# Side-chain recognition between a nanobody and RsmD

The target was the 16S rRNA (guanine(966)-N(2))-methyltransferase RsmD from unclassified Candidatus Omnitrophota.

Target sequence: MRILSGELKGRNILSLQGIRPVSERVRKSCFDILGSQVKDKKILDLFAGSGSLGFEAISRGGRECVFIDSQRRVLSVVEKNISCLGLELKTRAYLKDSFQAVKDFSMAKASFDLVFLDPPYYRGMLTKSLQQLGEYDIVSPSGYLVAFCYQKDPFVDEIGGFSLLVNKNYGQTLLLIYRKD

Starting nanobody, numbered sequentially along the chain: QVQLQESGGGLVQAGGSLRLSCAASGNLSILLVVGWYRQAPGKERELVASINDRGITDYADSVKGRFTISRDNAKNTVYLQMNSLKPEDTAVYYCAARGKEGKVLNPYDYYNSVYWGQGTQVTVSS

Computed backbone of the complex, before any changes:
Amino acid sequence: MRILSGELKGRNILSLQGIRPVSERVRKSCFDILGSQVKDKKILDLFAGSGSLGFEAISRGGRECVFIDSQRRVLSVVEKNISCLGLELKTRAYLKDSFQAVKDFSMAKASFDLVFLDPPYYRGMLTKSLQQLGEYDIVSPSGYLVAFCYQKDPFVDEIGGFSLLVNKNYGQTLLLIYRKD
Amino acid sequence: QVQLQESGGGLVQAGGSLRLSCAASGNLSILLVVGWYRQAPGKERELVASINDRGITDYADSVKGRFTISRDNAKNTVYLQMNSLKPEDTAVYYCAARGKEGKVLNPYDYYNSVYWGQGTQVTVSS
């Protein structure tokens, strides 16, 4: 799969069999909607997978990205992509449970402007993530949460101090964008 | 431990050139990446350029086409060639490196996970 726009446009991203990244169509639409909100932002890619969301954000002018995934095989692919793209000083990849990572960031007083949430399609995983991000204040004022979930997953307009701005359905995938109040 | 020593800073007129050097006191083979940051008064430290152990480079938009990063493994030294300098390039320039070892106090603290040089002043006059 490839980076769609920005400094790294056309560069290839390695993926791992058995991991389903956000499709090119959905990724393009997401970043078209975000527009300039990506530029010079601190990015957190929770549930990183291949890292396609975080790498696209960096390519479009994001300042830095932290990638989190709990699976060693998955994170090794992210680390290889970082090396092949030359992004070692703009990115970090950490093998960590995503819920524990949020707690660790909160204790370290870390702050992120843009957080991607593409969890495995398990019942309640999105809601749990949003509640935790509301409790463990790691999102900058006026920061954004960009969530991907199954089209039939329940969601709410307001949760954890975040308000829904975008709800877009692509068939199997639902894109939700929240802003921190 | 890796120690980084910058040199080559100074005063230069706009349109001029400078070459910064970053000498590492350790074996460069244990470093994943070496790069240059700069910090202007009242601003946050920003990444200018980096080169990894595979020779792949990355540049800030503001310096593309004007600055070139390179490494000389025989001398354990990384260079930043800065051409067509502008007054807005005025800053303290810091050499930075990240090792392959995960010896960081806070693995999520981006800036604390790197070795830093002490900085060299670059001043570009009109």

Every structure here was computed, and each statement about binding reflects an assessment of a predicted interface rather than a measurement.

1. The first round made P107A in the binder's CDR3, where proline lay against target Y94 and formed a backbone hydrogen bond with it. Predicted affinity fell sharply, and the starting design was kept. The variant had no reliable binding pose. Proline's ring restricts the backbone, so alanine may have loosened the loop as well as removing contact surface.

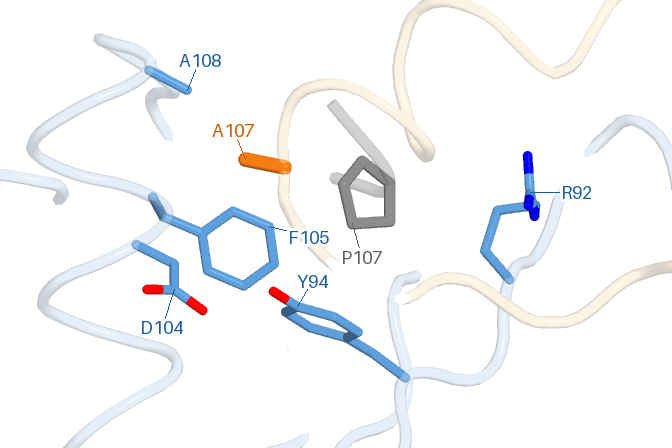
P107A near target Y94, D104 and F105, with the old side chain gray, the new one orange and target residues blue. Throughout, dashed lines are the polar contacts of just the one model drawn; a bond that most other predictions lack is treated as absent in the text.

2. Y110W replaced a CDR3 tyrosine that touched target E64, L89 and R92 and hydrogen-bonded to the L89 backbone. The result was a predicted gain, and the variant became the best design so far. Tryptophan gave up L89 but lay along target E64, K90, T91 and R92. Its broader aromatic face probably compensated for the lost hydrogen bond.

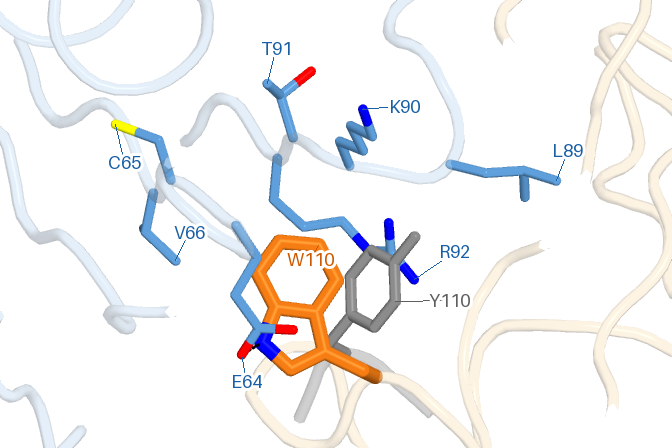
Y110W beside target E64 and L89 through R92.

3. D58G removed a CDR2 aspartate that formed a salt bridge with target K90. Predicted binding was greatly reduced, so aspartate stayed. Glycine made no lasting contact, and binder S50 also lost its hold on target L89. The charge pair may have helped to seat this part of CDR2, although glycine's flexibility could also have contributed.

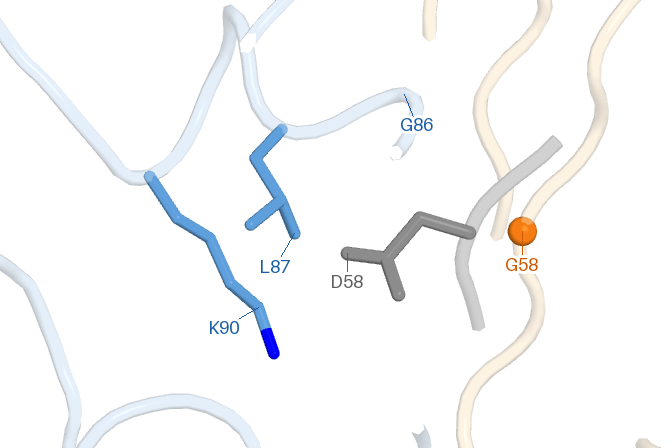
D58G with target G86, L87 and K90.

4. I56W changed a CDR2 isoleucine that rested on target C84 and G86. The substitution was predicted to weaken binding severely and was dropped. The model could not place the variant with confidence. Target G86 offers only backbone, and a close approach there may have suited a compact side chain better than an indole.

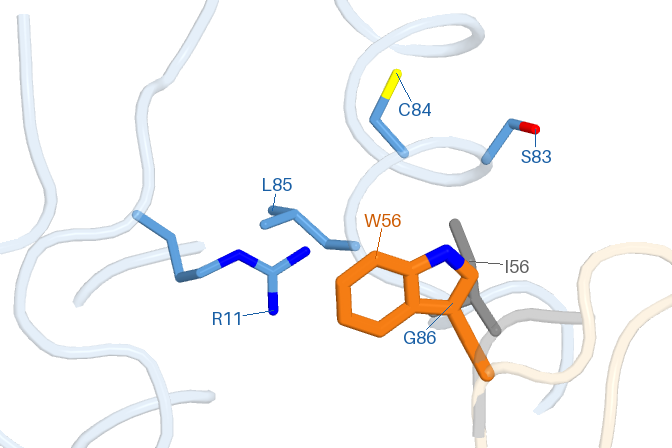
I56W next to target S83 through G86.

5. This round combined I56L+R98Q+Y108M. Binder I56 touched target C84 and G86, while binder R98 hydrogen-bonded to the target E88 backbone and lay against L89 and R92. Binder Y108 met target Y94, D104, F105 and A108, with hydrogen bonds to K96 and D104. A large predicted loss followed, and none of the three was retained. No dependable pose emerged. Methionine could not reproduce tyrosine's ring or hydroxyl, but its share of the loss could not be separated.

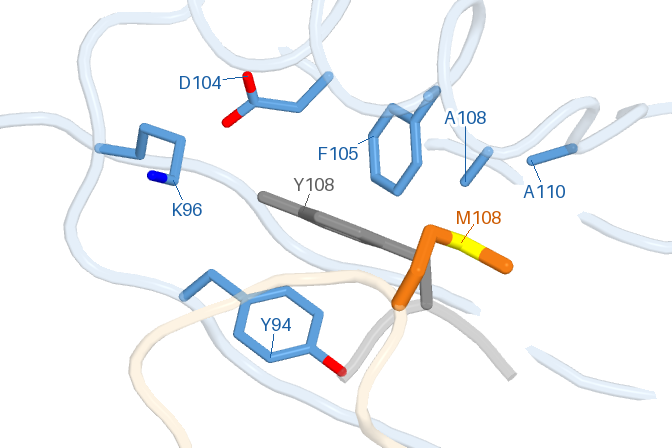
Y108M among target Y94, K96, D104, F105 and A108.

6. I56Y revisited the binder isoleucine lying on target C84 and G86. By the model, the variant was far less likely to bind, and isoleucine remained. Tyrosine kept only the C84 contact, while binder L32 parted from target E88 and binder R98 from target L89. Together with I56W, this suggested that an aromatic ring here disturbed the fit well beyond its own site.

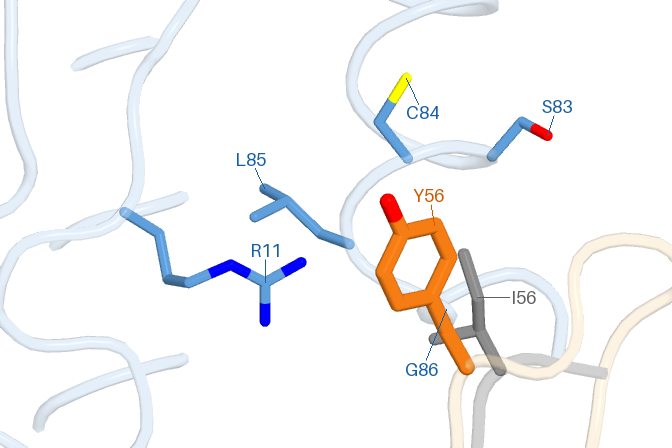
I56Y alongside target S83 through G86.

7. S50D substituted a CDR2 serine in contact with target L89. Predicted affinity fell steeply, and the change was discarded. The binding geometry was left uncertain. A carboxylate pressed against leucine would shed water without gaining a charged partner, which was a plausible source of the penalty.

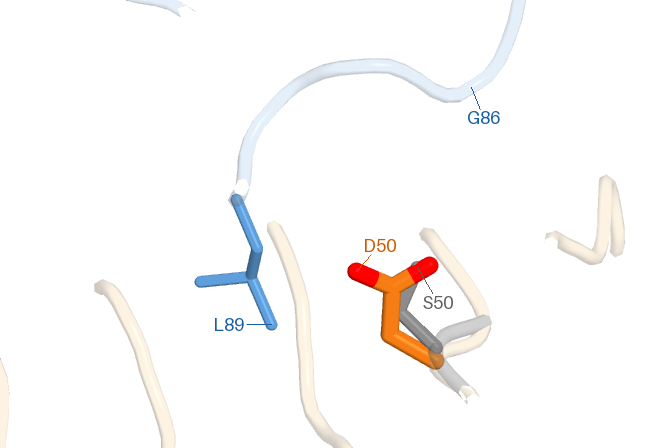
S50D laid onto the earlier design's pose, near target G86 and L89.

8. S113R replaced a CDR3 serine that hydrogen-bonded to target R92. The predicted loss was large, so serine was kept. No convincing complex was obtained. The new arginine may have brought too much bulk and positive charge to a spot where target R92 already lay close to binder R98.

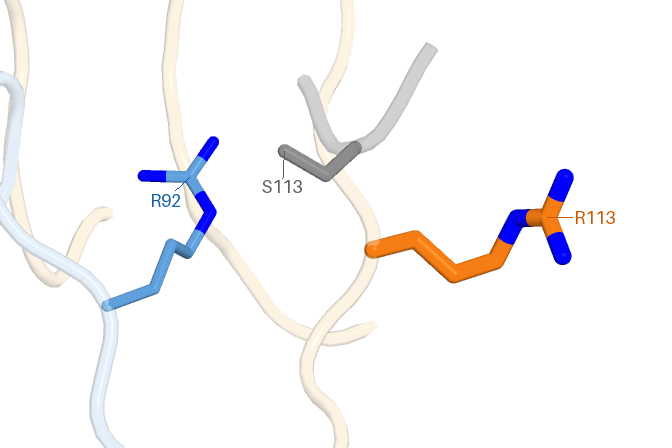
S113R superposed on the earlier design's pose, beside target R92.

9. V34T+L105F+W110F altered CDR1 and CDR3. Binder V34 grazed target L89, binder L105 had no consistent partner, and binder W110 covered target E64, K90, T91 and R92. Predicted affinity rose sharply, and all three substitutions entered the best design so far. T34 still only brushed L89. Binder F105, however, nestled among target Y94, K96, A101, D104 and F105. Binder F110 kept tryptophan's partners and added target V66 and a backbone hydrogen bond to R92. Binder P107 moved from target Y94 to D104, F105 and A108, and binder L32 lost target E88. The two phenyl rings probably improved nonpolar packing as CDR3 resettled, although no substitution was tested alone.

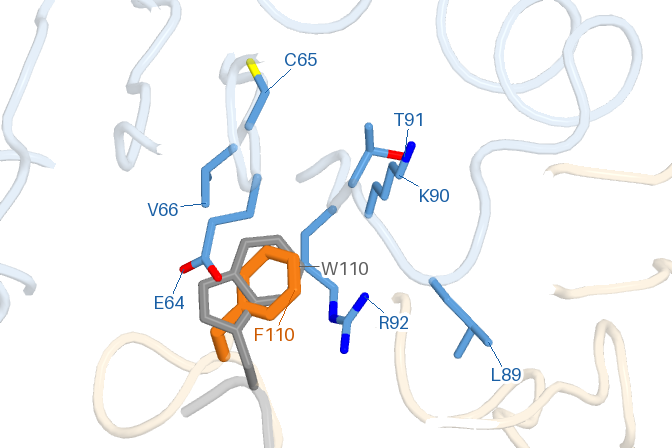
W110F with target E64, V66 and L89 through R92.

10. P107D changed the binder proline that now sat against target D104, F105 and A108. Predicted binding was much reduced, and proline was retained. Aspartate lost that packing and made only a backbone hydrogen bond to target Y94. Repulsion from target D104 was possible, but the earlier result with neutral alanine pointed to a need for proline's shape and rigidity.

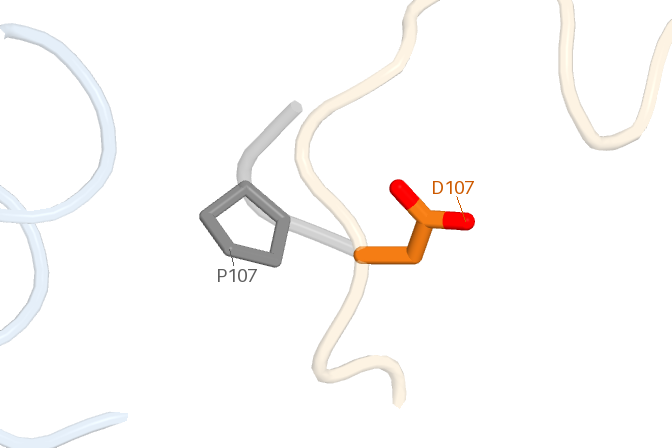
P107D, with the old binder laid onto the new pose.

11. The next round made T34F+R98F+F105I. Binder T34 skimmed target L89, and binder F105 occupied the patch around target Y94 and F105. Binder R98 lay against target R92 and hydrogen-bonded to the backbones of E88 and T91. The set was predicted to weaken binding greatly and was not adopted. With no trustworthy pose, the possible causes included crowding at position 34, lost hydrogen bonds at 98 and lost aromatic surface at 105.

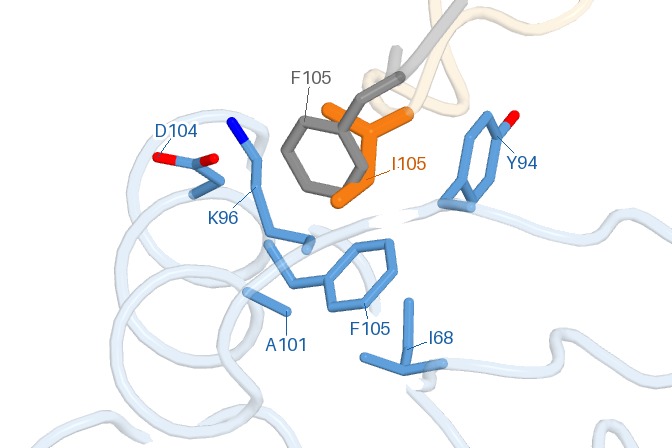
F105I amid target Y94, K96, A101, D104 and F105.

12. R98H+Y108F+S113A fell entirely within CDR3. Binder R98 bonded to the target backbone at E88 and T91, binder Y108 now touched only target A108, and binder S113 just reached target R92. Predicted affinity fell markedly, leaving the best design so far unchanged. The new contacts could not be established. Histidine may have been too short to replace arginine's hydrogen bonds, but two hydroxyl groups disappeared at the same time.

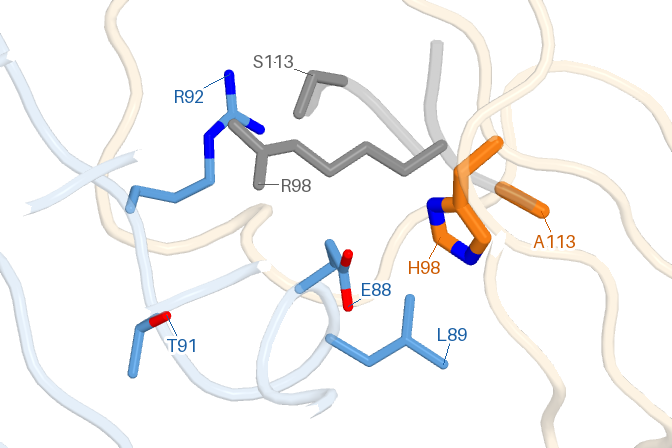
R98H and S113A near target E88, L89, T91 and R92.

13. R54Y exchanged a CDR2 arginine that made only glancing contact with target K80, S83 and C84. The model rated the variant much less likely to bind, and arginine stayed. No well-defined pose was found. The arginine's slight contacts did not explain an effect of this size.

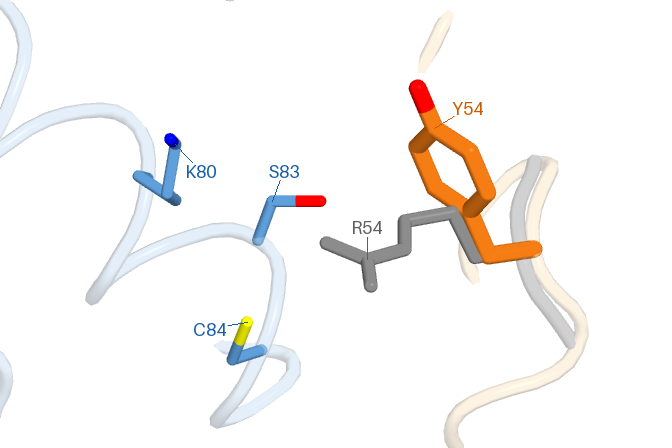
R54Y placed on the earlier design's pose, with target K80, S83 and C84.

14. F105Y+F110T+Y111R changed three CDR3 aromatics. Binder F105 lay in the patch around target Y94, binder F110 spanned target E64, V66 and K90 through R92, and binder Y111 hydrogen-bonded to target E64. The combination gave a large predicted loss and was set aside. Its placement on the target was unresolved. A buried hydroxyl at 105, a missing ring at 110 or altered bonding at 111 could each have contributed.

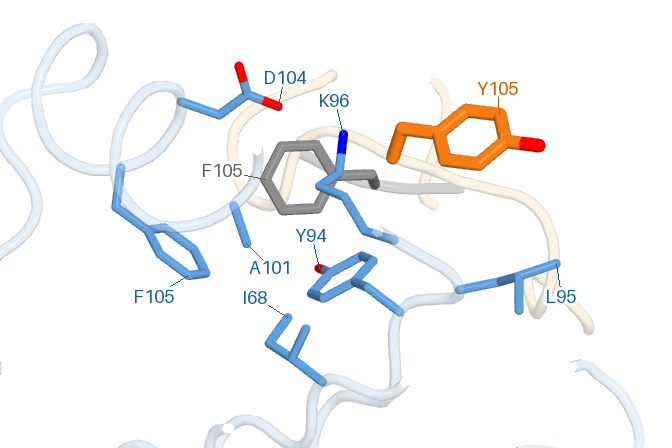
F105Y surrounded by target I68, Y94, K96, A101 and F105.

15. I56G+V104Y+S113Q replaced the binder isoleucine on target C84 and G86, a valine lightly touching target Y94, and a serine at the edge of target R92. Predicted binding was strongly reduced, and none was carried forward. The model settled on no reliable arrangement. Glycine would have removed the side-chain packing at 56, while the two larger residues may have crowded CDR3.

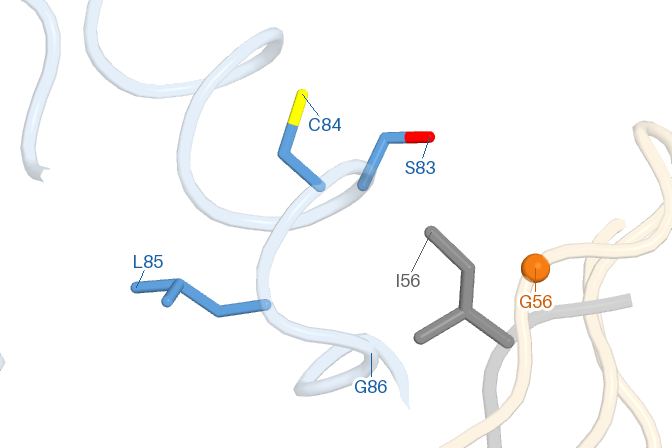
I56G close to target S83 through G86.

16. In V104G+N106S+Y108L, the binder's original valine and asparagine both brushed target Y94, and its tyrosine rested on target A108. Predicted affinity fell a long way, and the substitutions were rejected. Binder G104 had no stable contact, S106 made a backbone hydrogen bond to target Y94, and L108 still met target A108. Binder S113 gained a hydrogen bond to target R92, but binder F105 lost target K96, A101 and D104. The added hydrogen bonds apparently did not make up for unseating that ring.

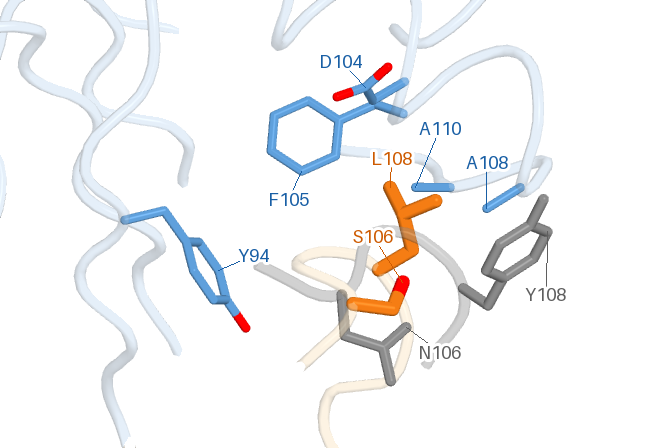
Y108L and N106S with target Y94, D104, F105 and A108.

The best design overall came from round 9. It differed from the start by V34T+L105F+Y110F, had a confidently modelled interface and showed a large predicted gain over the starting nanobody.

Final sequence: QVQLQESGGGLVQAGGSLRLSCAASGNLSILLVTGWYRQAPGKERELVASINDRGITDYADSVKGRFTISRDNAKNTVYLQMNSLKPEDTAVYYCAARGKEGKVFNPYDFYNSVYWGQGTQVTVSS

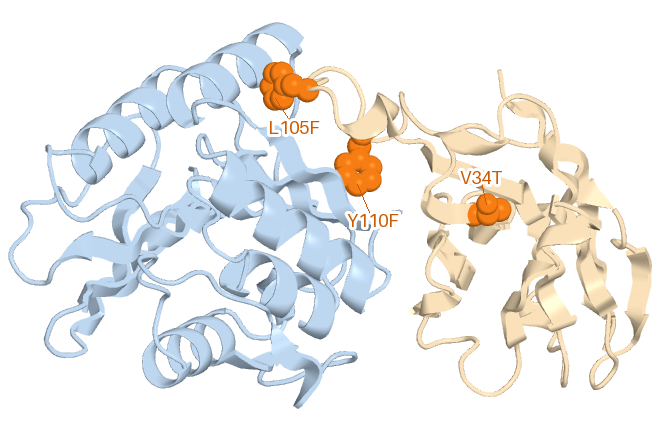
The final complex, with the target pale blue, the binder pale orange and side chains that differ from the start shown as orange spheres.

The predictions favored a binder whose CDR3 presented two aromatic rings: phenylalanine at 105 against the target patch around Y94, A101 and F105, and phenylalanine at 110 across target E64, V66 and K90 through R92. These arrived together with T34, so their individual contributions remained uncertain, although tryptophan alone improved on tyrosine at 110. Proline was preferred at binder position 107. Arginine at 98 supplied hydrogen bonds to the target backbone, but was only ever replaced alongside other residues.

In CDR2, the predictions favored a small neutral residue at 50 against target L89, isoleucine at 56 over target C84 and G86, aspartate at 58 paired with target K90 and, for unclear reasons, arginine over tyrosine at 54. They disfavored aromatic bulk at binder position 56, aspartate at 50 or 107, arginine at 113, and loop changes that drew binder F105 away from its patch, even when new hydrogen bonds formed.